Designing a nanobody against the BTBD19 BTB domain

A tyrosine on a helix is the landmark of this site on the BTB domain of human BTB/POZ domain-containing protein 19. The nanobody's CDR3 loop folds against it, then runs along a neighbouring target strand, pairing backbone to backbone. All structures and outcomes here are computed predictions, plausible but untested by experiment.

Target: SDVCFVVGQERQEVFAHRCLLACRCNFFQRLLGTEPGPGVPSPVVLSTVPTEAFLAVLEFLYTNSVKLYR

Starting nanobody: QVQLVESGGALVQPGGSLRLSCAASGFTLSNKEVRWYRQAPGKEREWVAGISENGDSTSYEDSVEGRFTISRDDARNTVYLQMNSLKPEDTAVYYCAALVTIHPGLSVLYWGQGTQVTVSS

Co-folded model of the target and the binder:
Amino acid sequence: SDVCFVVGQERQEVFAHRCLLACRCNFFQRLLGTEPGPGVPSPVVLSTVPTEAFLAVLEFLYTNSVKLYR
Amino acid sequence: QVQLVESGGALVQPGGSLRLSCAASGFTLSNKEVRWYRQAPGKEREWVAGISENGDSTSYEDSVEGRFTISRDDARNTVYLQMNSLKPEDTAVYYCAALVTIHPGLSVLYWGQGTQVTVSS
């Protein structure tokens, strides 16, 4: 992983890959950029975003690229 | 709702023992890496102990090795930290954390809210 988000009021830590997020989602492209290095620093704090909702979005972005089981 | 809840923190005398529990709800701890951390007032959070996903590997910070033992009870969805020969420097809030891999390259470190351990004469 190369990015960490601190999410929700529980401040749960989510580790992911910048390139995958930015290439598959315009929101993350604008938030993170597409290159490793100087961009939005890690950790990225999203305290108003519910953890469960954030994880659902990320799981969709990841699994849409891997469809091995159906 | 995913939650980790620590319990078992107390005030004890030096040389005493405590067992901390970390219970999960909303997910299973079996096949997850679980870690204990602690944070003394005014200090950075430090790693204390860890147990691997399958439970066959445990590891400890040098100052607690030989005194602390991490273990898991999958039937109760709980991880324990047995703390023996406690010293005043072990005084801290103890946190458990579980590393959950959602997809290759996507993981979450869930934190509990902590339990206070105080070792005082």

Numbering is sequential along each chain, with no antibody scheme. The target helix presents Leu55, Leu58, Glu59, Tyr62 and Thr63, while the strand offers Gln12 through Ala16, followed by His17 in a loop. Every mutation is in the binder's CDR3, and each step is made on, and compared with, the incumbent, meaning the best design so far.

Step 1. Ile102→Pro/Ser107→Ile. Ile102 rests against target Glu59, and Ser107 shares a backbone hydrogen bond with target Phe15. Predicted affinity decreases. No reliable binding geometry emerges, though proline may restrict the loop to an unsuitable shape.

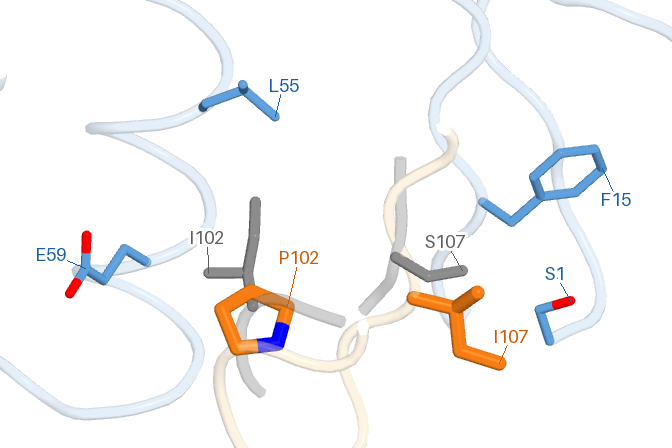
Ile102→Pro/Ser107→Ile near target Phe15, Leu55 and Glu59, with old side chains gray, new ones orange and target residues blue. These views use one predicted model apiece and draw its polar contacts as dashes; some don't hold up in repeat predictions, and the text doesn't count them.

Step 2. Gly105→Lys/Ser107→Arg/Tyr110→Lys. The Gly105 backbone hydrogen-bonds to target His17 and Tyr62, Ser107 pairs with the strand, and Tyr110 lies against target Gln12. The variant is predicted to bind worse, and its placement is uncertain. Closely spaced positive charges might unsettle the loop.

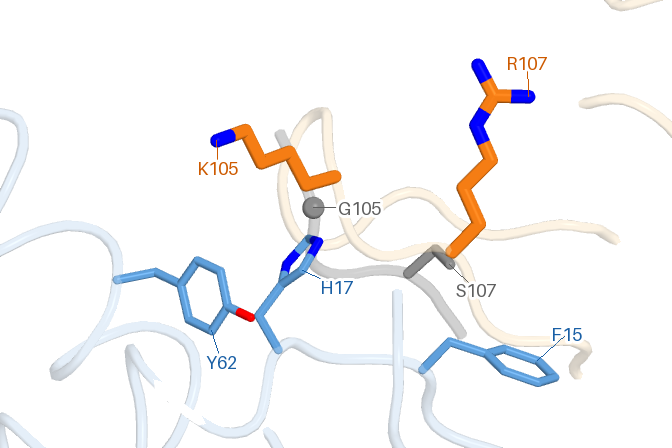
Gly105→Lys/Ser107→Arg overlaid on the incumbent's pose, with target Phe15, His17 and Tyr62.

Step 3. Gly105→Ile/Leu109→Tyr. The glycine beside target His17 and Tyr62 changes along with Leu109, which bonds to the backbone of target Glu13 and covers Phe15. This is predicted to be deleterious. Without a trustworthy complex, either larger side chain could be responsible.

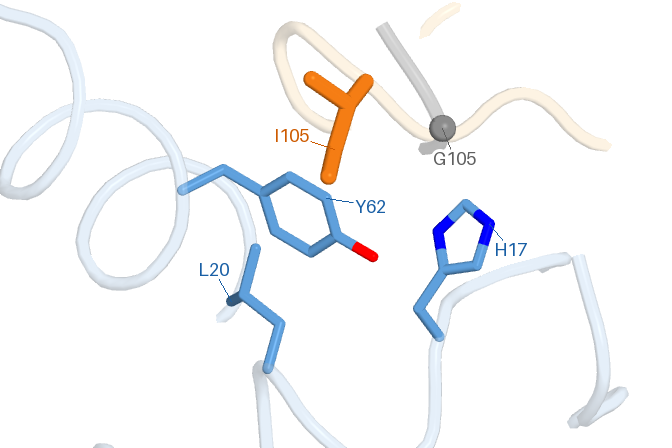
Gly105→Ile superimposed on the incumbent's pose, near target His17, Leu20 and Tyr62.

Step 4. Ile102→Leu/Leu106→Tyr. Ile102 touches target Glu59, while Leu106 sits between strand and helix, among target Ala16, Leu58 and Tyr62. Predicted affinity falls. The new contacts are unresolved, but tyrosine may be too large or polar for the leucine's niche.

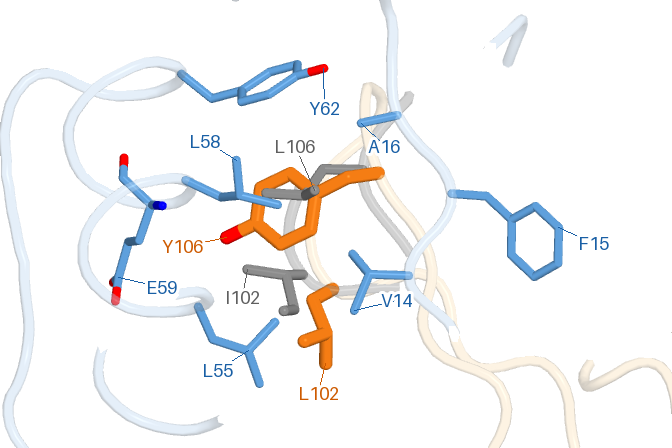
Ile102→Leu/Leu106→Tyr with target Ala16, Leu58, Glu59 and Tyr62.

Step 5. Ile102→Leu/Gly105→Asn. The isoleucine on target Glu59 and the glycine bonded to target His17 and Tyr62 are replaced together. Worse binding is predicted, with no dependable structure to explain it. Ile102→Leu is shared with step 4, but neither step isolates it.

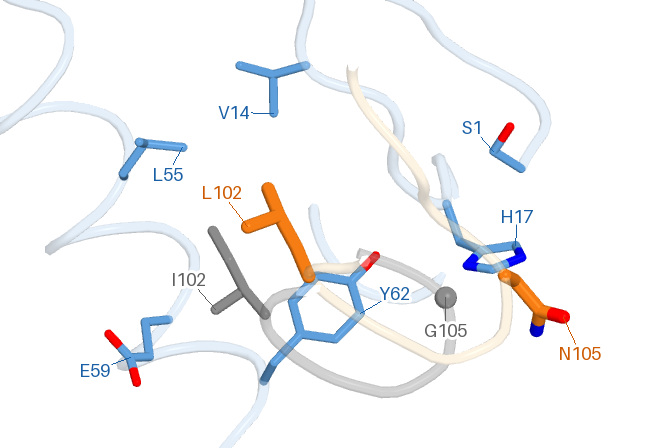
Ile102→Leu/Gly105→Asn placed on the incumbent's pose, beside target His17, Glu59 and Tyr62.

Step 6. Ser107→Phe/Tyr110→Leu. Both positions follow the target strand, Ser107 at its Phe15 and Tyr110 at its Gln12. The pair is predicted to be deleterious, and the binding mode is unclear. Leucine may be a poor substitute for tyrosine's broad ring and hydroxyl.

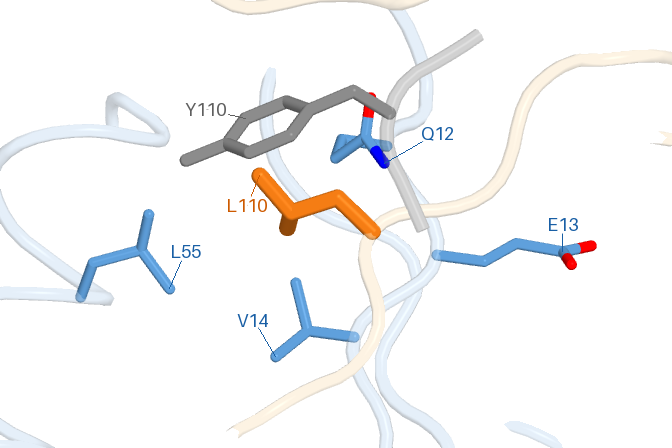
Tyr110→Leu with target Gln12, Glu13, Val14 and Leu55.

Step 7. Ile102→Thr/Gly105→Glu. Ile102 leans on target Glu59, and Gly105 meets target His17 and Tyr62. Predicted affinity drops. The model settles on no clear arrangement, so lost nonpolar surface at 102 and an unwelcome charge at 105 are only possibilities.

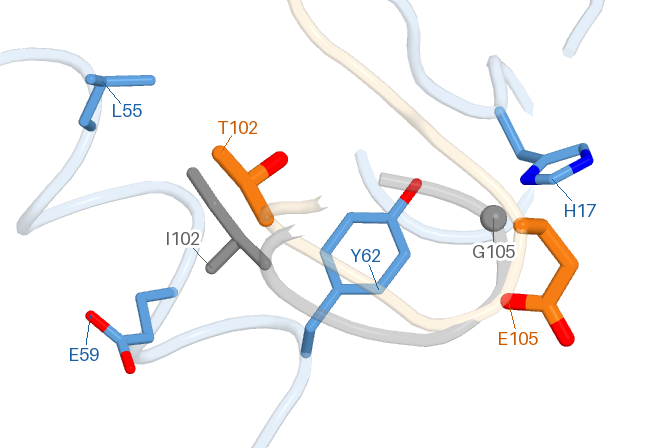
Ile102→Thr/Gly105→Glu overlaid on the incumbent's pose, with target His17, Leu55, Glu59 and Tyr62.

Step 8. Ser107→Leu/Leu109→Val. These residues pair with the backbone of target Phe15 and Glu13, respectively. The mutant is predicted to bind worse and cannot be placed reliably. Valine generally suits strands, but may be too short to cover target Phe15 as leucine does.

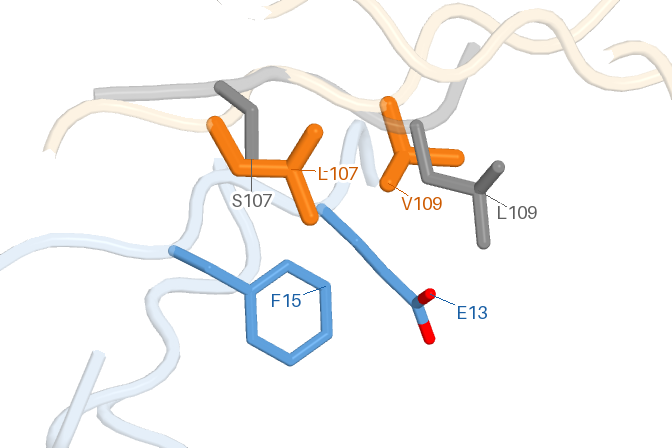
Ser107→Leu/Leu109→Val beside target Glu13 and Phe15.

Step 9. Val108→Ile/Tyr110→Phe. Val108 nestles against target Val14 and Leu55, and Tyr110 against target Gln12. Predicted affinity decreases, leaving no credible contacts to inspect. The changes amount to an added carbon and a lost hydroxyl, so perhaps space at 108 is tight or that hydroxyl matters.

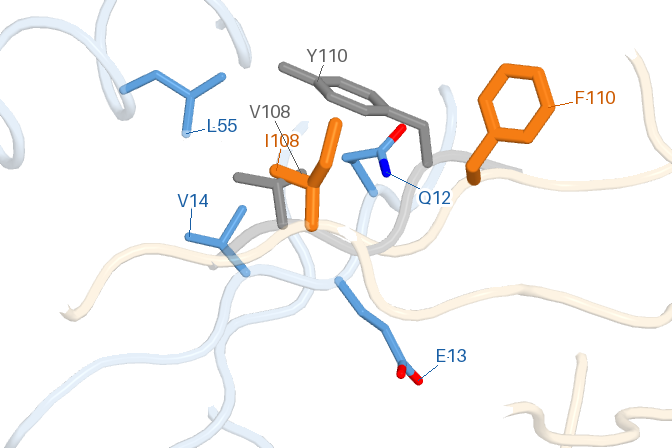
Val108→Ile/Tyr110→Phe with target Gln12, Val14 and Leu55.

Step 10. His103→Tyr/Leu106→His. His103 lies on target Tyr62 and Thr63, and Leu106 occupies the niche by target Leu58. The predicted effect is deleterious. Although the geometry is uncertain, burying a polar histidine in place of leucine is a plausible cost.

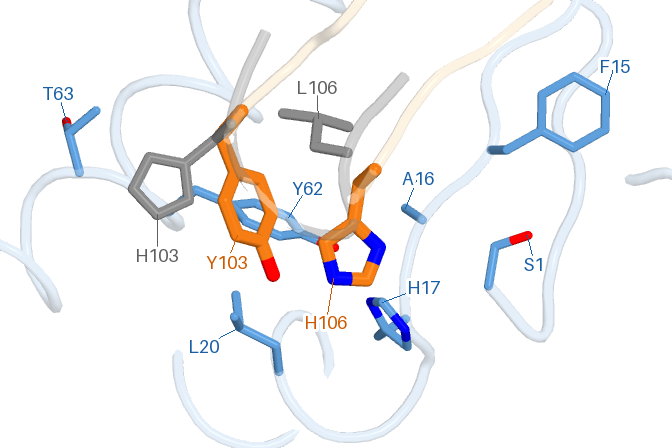
His103→Tyr/Leu106→His superimposed on the incumbent's pose, near target Ala16, Tyr62 and Thr63.

Step 11. Leu99→Arg/Thr101→Arg/His103→Leu. Leu99 and Thr101 have no lasting contact with the target, whereas His103 touches its Tyr62 and Thr63. This combination is predicted to bind worse. No convincing complex forms in the model, so the cause stays open.

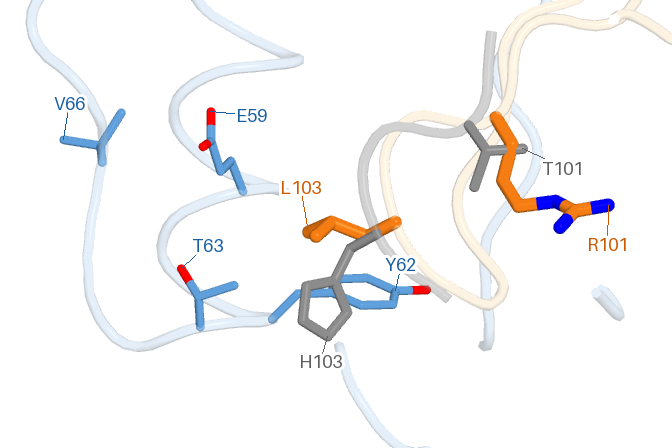
Thr101→Arg/His103→Leu with target Glu59, Tyr62 and Thr63.

Step 12. Leu99→Tyr/His103→Leu/Leu109→Met. Leu99 lacks a steady partner, His103 meets the target helix, and Leu109 engages target Glu13 and Phe15. Predicted affinity declines, so the starting design remains the incumbent. The pose is too doubtful to single out a mutation.

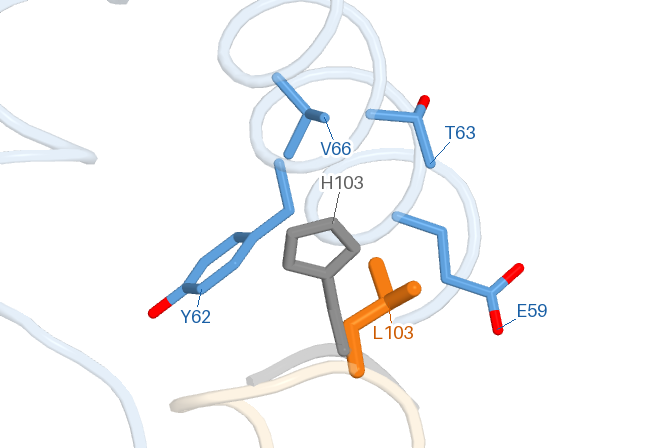
His103→Leu near target Glu59, Tyr62, Thr63 and Val66.

Step 13. Gly105→Gln/Leu109→Arg. Gly105 offers only backbone to target His17 and Tyr62, while Leu109 pairs with target Glu13 and covers Phe15. Predicted affinity increases greatly, and this becomes the incumbent. Gln105 keeps the backbone bond to His17, loses the one to Tyr62, and packs against both rings. Arg109 retains leucine's contacts and adds a salt bridge to Glu13. Arginine probably suits this spot because its hydrocarbon stem can cover the phenyl ring while its charged tip reaches the acid, but the two mutations' contributions cannot be separated.

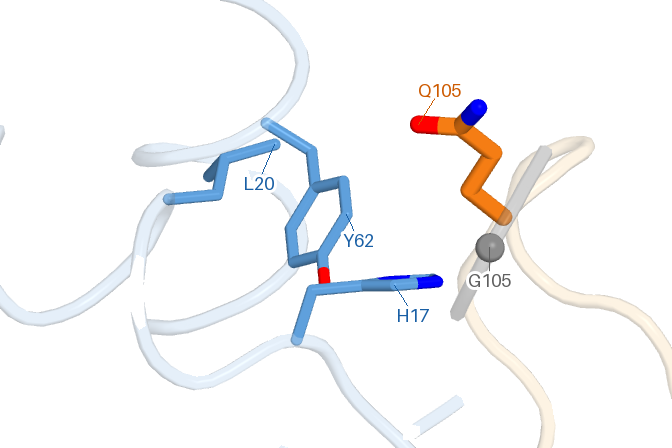
Gly105→Gln with target His17, Leu20 and Tyr62.

Step 14. Ser107→Asp/Tyr110→Asp. Ser107 is backbone-bonded to target Phe15, and Tyr110 rests on target Gln12. The variant is predicted to bind far worse, with no well-defined pose. Aspartate is a poor strand former, and the target's acidic side chains may also repel it.

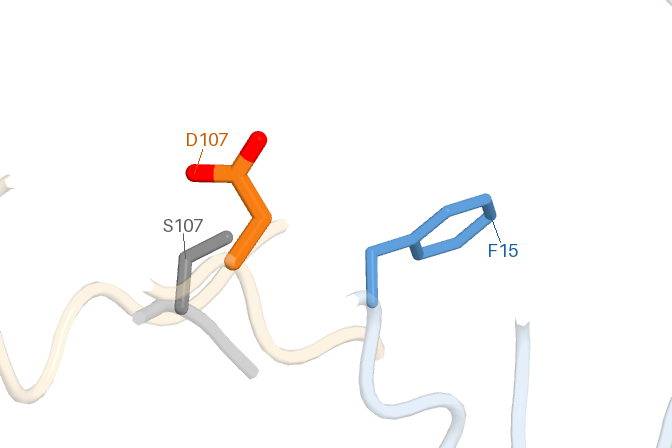
Ser107→Asp beside target Phe15.

Step 15. Leu106→Arg/Val108→Thr/Arg109→Ser. Leu106 and Val108 cover nonpolar surface between the target's strand and helix, and Arg109 forms the salt bridge to target Glu13. Predicted affinity falls sharply. The new contacts cannot be trusted, but serine cannot keep that bridge, and polar groups at 106 and 108 probably match their surroundings poorly.

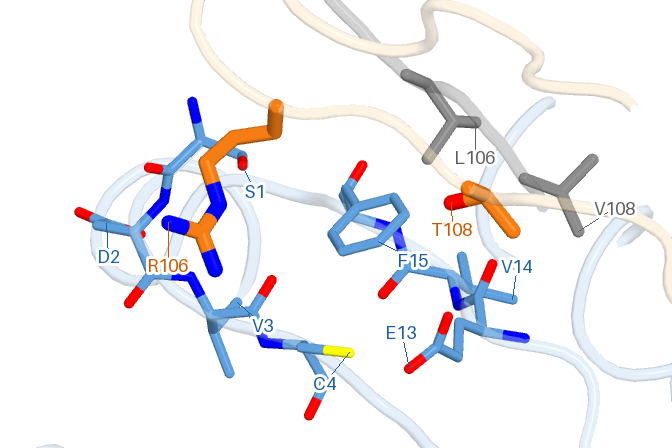
Leu106→Arg/Val108→Thr placed on the incumbent's pose, with target Glu13, Val14 and Phe15.

Step 16. Leu99→Arg/Thr101→Arg/His103→Leu. The mutations of step 11 return on the present incumbent, where Leu99 touches target Phe15, Thr101 has no regular partner, and His103 touches target Tyr62. Here they are predicted to be beneficial, and they are carried forward. Leu103 spans target Glu59, Tyr62 and Thr63, Arg99 keeps the Phe15 contact, and Arg101 makes no persistent contact. Binder Tyr110 also gains a hydrogen bond to target Glu52. Broader coverage of the helix may explain the gain, perhaps paying off only once Gln105 and Arg109 hold the loop in place.

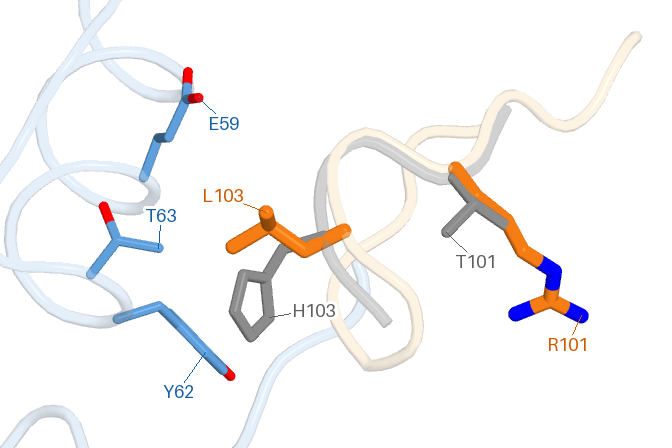
Thr101→Arg/His103→Leu beside target Glu59, Tyr62 and Thr63.

Step 17. Leu106→Tyr/Ser107→Met. Leu106 now sits against target Leu58 and Tyr62, and Ser107 still pairs with target Phe15. The change is predicted to be strongly deleterious. Tyr106 keeps leucine's contacts and adds target Ala16, while Met107 keeps the backbone bond and leans on Phe15. Binder Gln105 and Arg109 also gain packing against target Tyr62 and Glu13, respectively. However, binder Ile102 loses target Leu55 and Glu59, and binder Leu103 loses Glu59 too. The added bulk may lever the loop off the helix, outweighing the local gains.

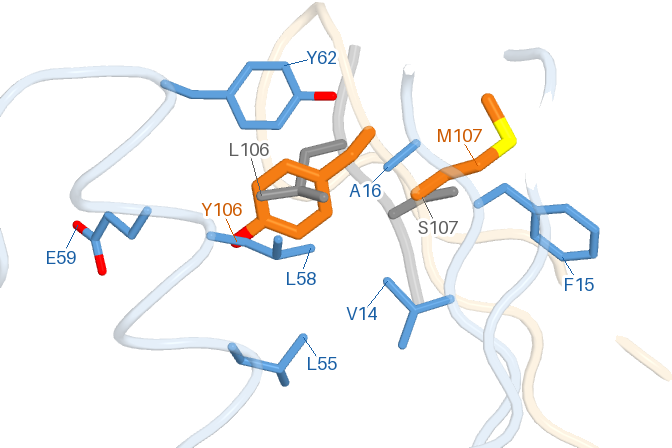
Leu106→Tyr/Ser107→Met with target Phe15, Ala16, Leu58 and Tyr62.

Step 18. Leu106→Glu/Val108→Trp. Leu106 contacts target Leu58 and Tyr62, and Val108 contacts target Val14 and Leu55. Much worse binding is predicted, and no reliable complex results. Likely costs are burying a carboxylate and crowding an indole into a space suited to valine.

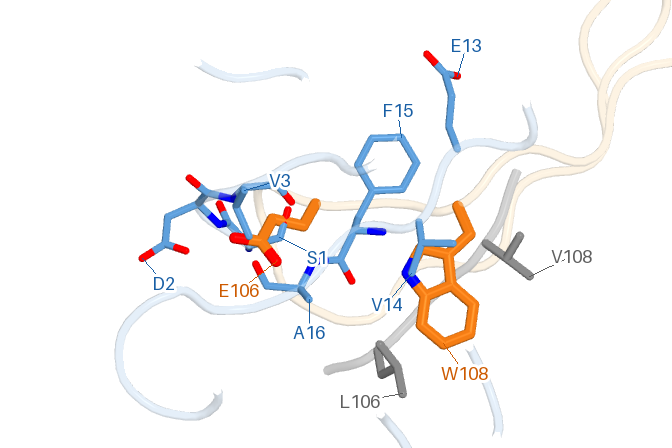
Leu106→Glu/Val108→Trp overlaid on the incumbent's pose, near target Val14, Phe15 and Ala16.

The best design overall comes from step 16 and carries Leu99→Arg/Thr101→Arg/His103→Leu/Gly105→Gln/Leu109→Arg. It is predicted to bind far better than the start, although confidence in its modelled interface is only moderate.

Final nanobody: QVQLVESGGALVQPGGSLRLSCAASGFTLSNKEVRWYRQAPGKEREWVAGISENGDSTSYEDSVEGRFTISRDDARNTVYLQMNSLKPEDTAVYYCAARVRILPQLSVRYWGQGTQVTVSS

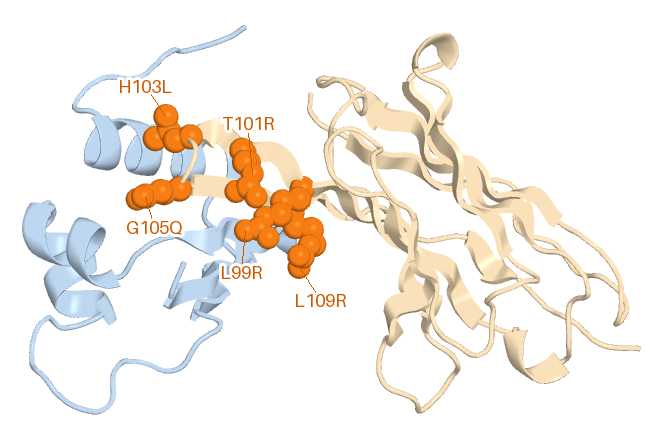
The final complex, with the target pale blue, the binder pale orange and side chains that differ from the start shown as orange spheres.

For this target, the predictions favor a loop that pairs with the strand while covering the helix. Binder Ser107, Arg109 and framework Trp111 supply backbone hydrogen bonds to target Phe15, Glu13 and Gln12, respectively. Moderately sized aliphatic side chains suit the helix-facing positions: Ile102, Leu103, Leu106 and Val108. Around them, the favored binder has glutamine at 105 against target His17, arginine at 109 reaching target Glu13 and Phe15, and tyrosine at 110 meeting target Gln12 and Glu52.

The predictions disfavor variants with aromatic or charged residues at 106, larger or polar ones at 108, or replacements for Ser107 and Tyr110. Every step combines mutations, so these preferences are inferences. They can also depend on the rest of the loop: the same changes at 99, 101 and 103 lower predicted affinity in the starting design and raise it alongside Gln105 and Arg109.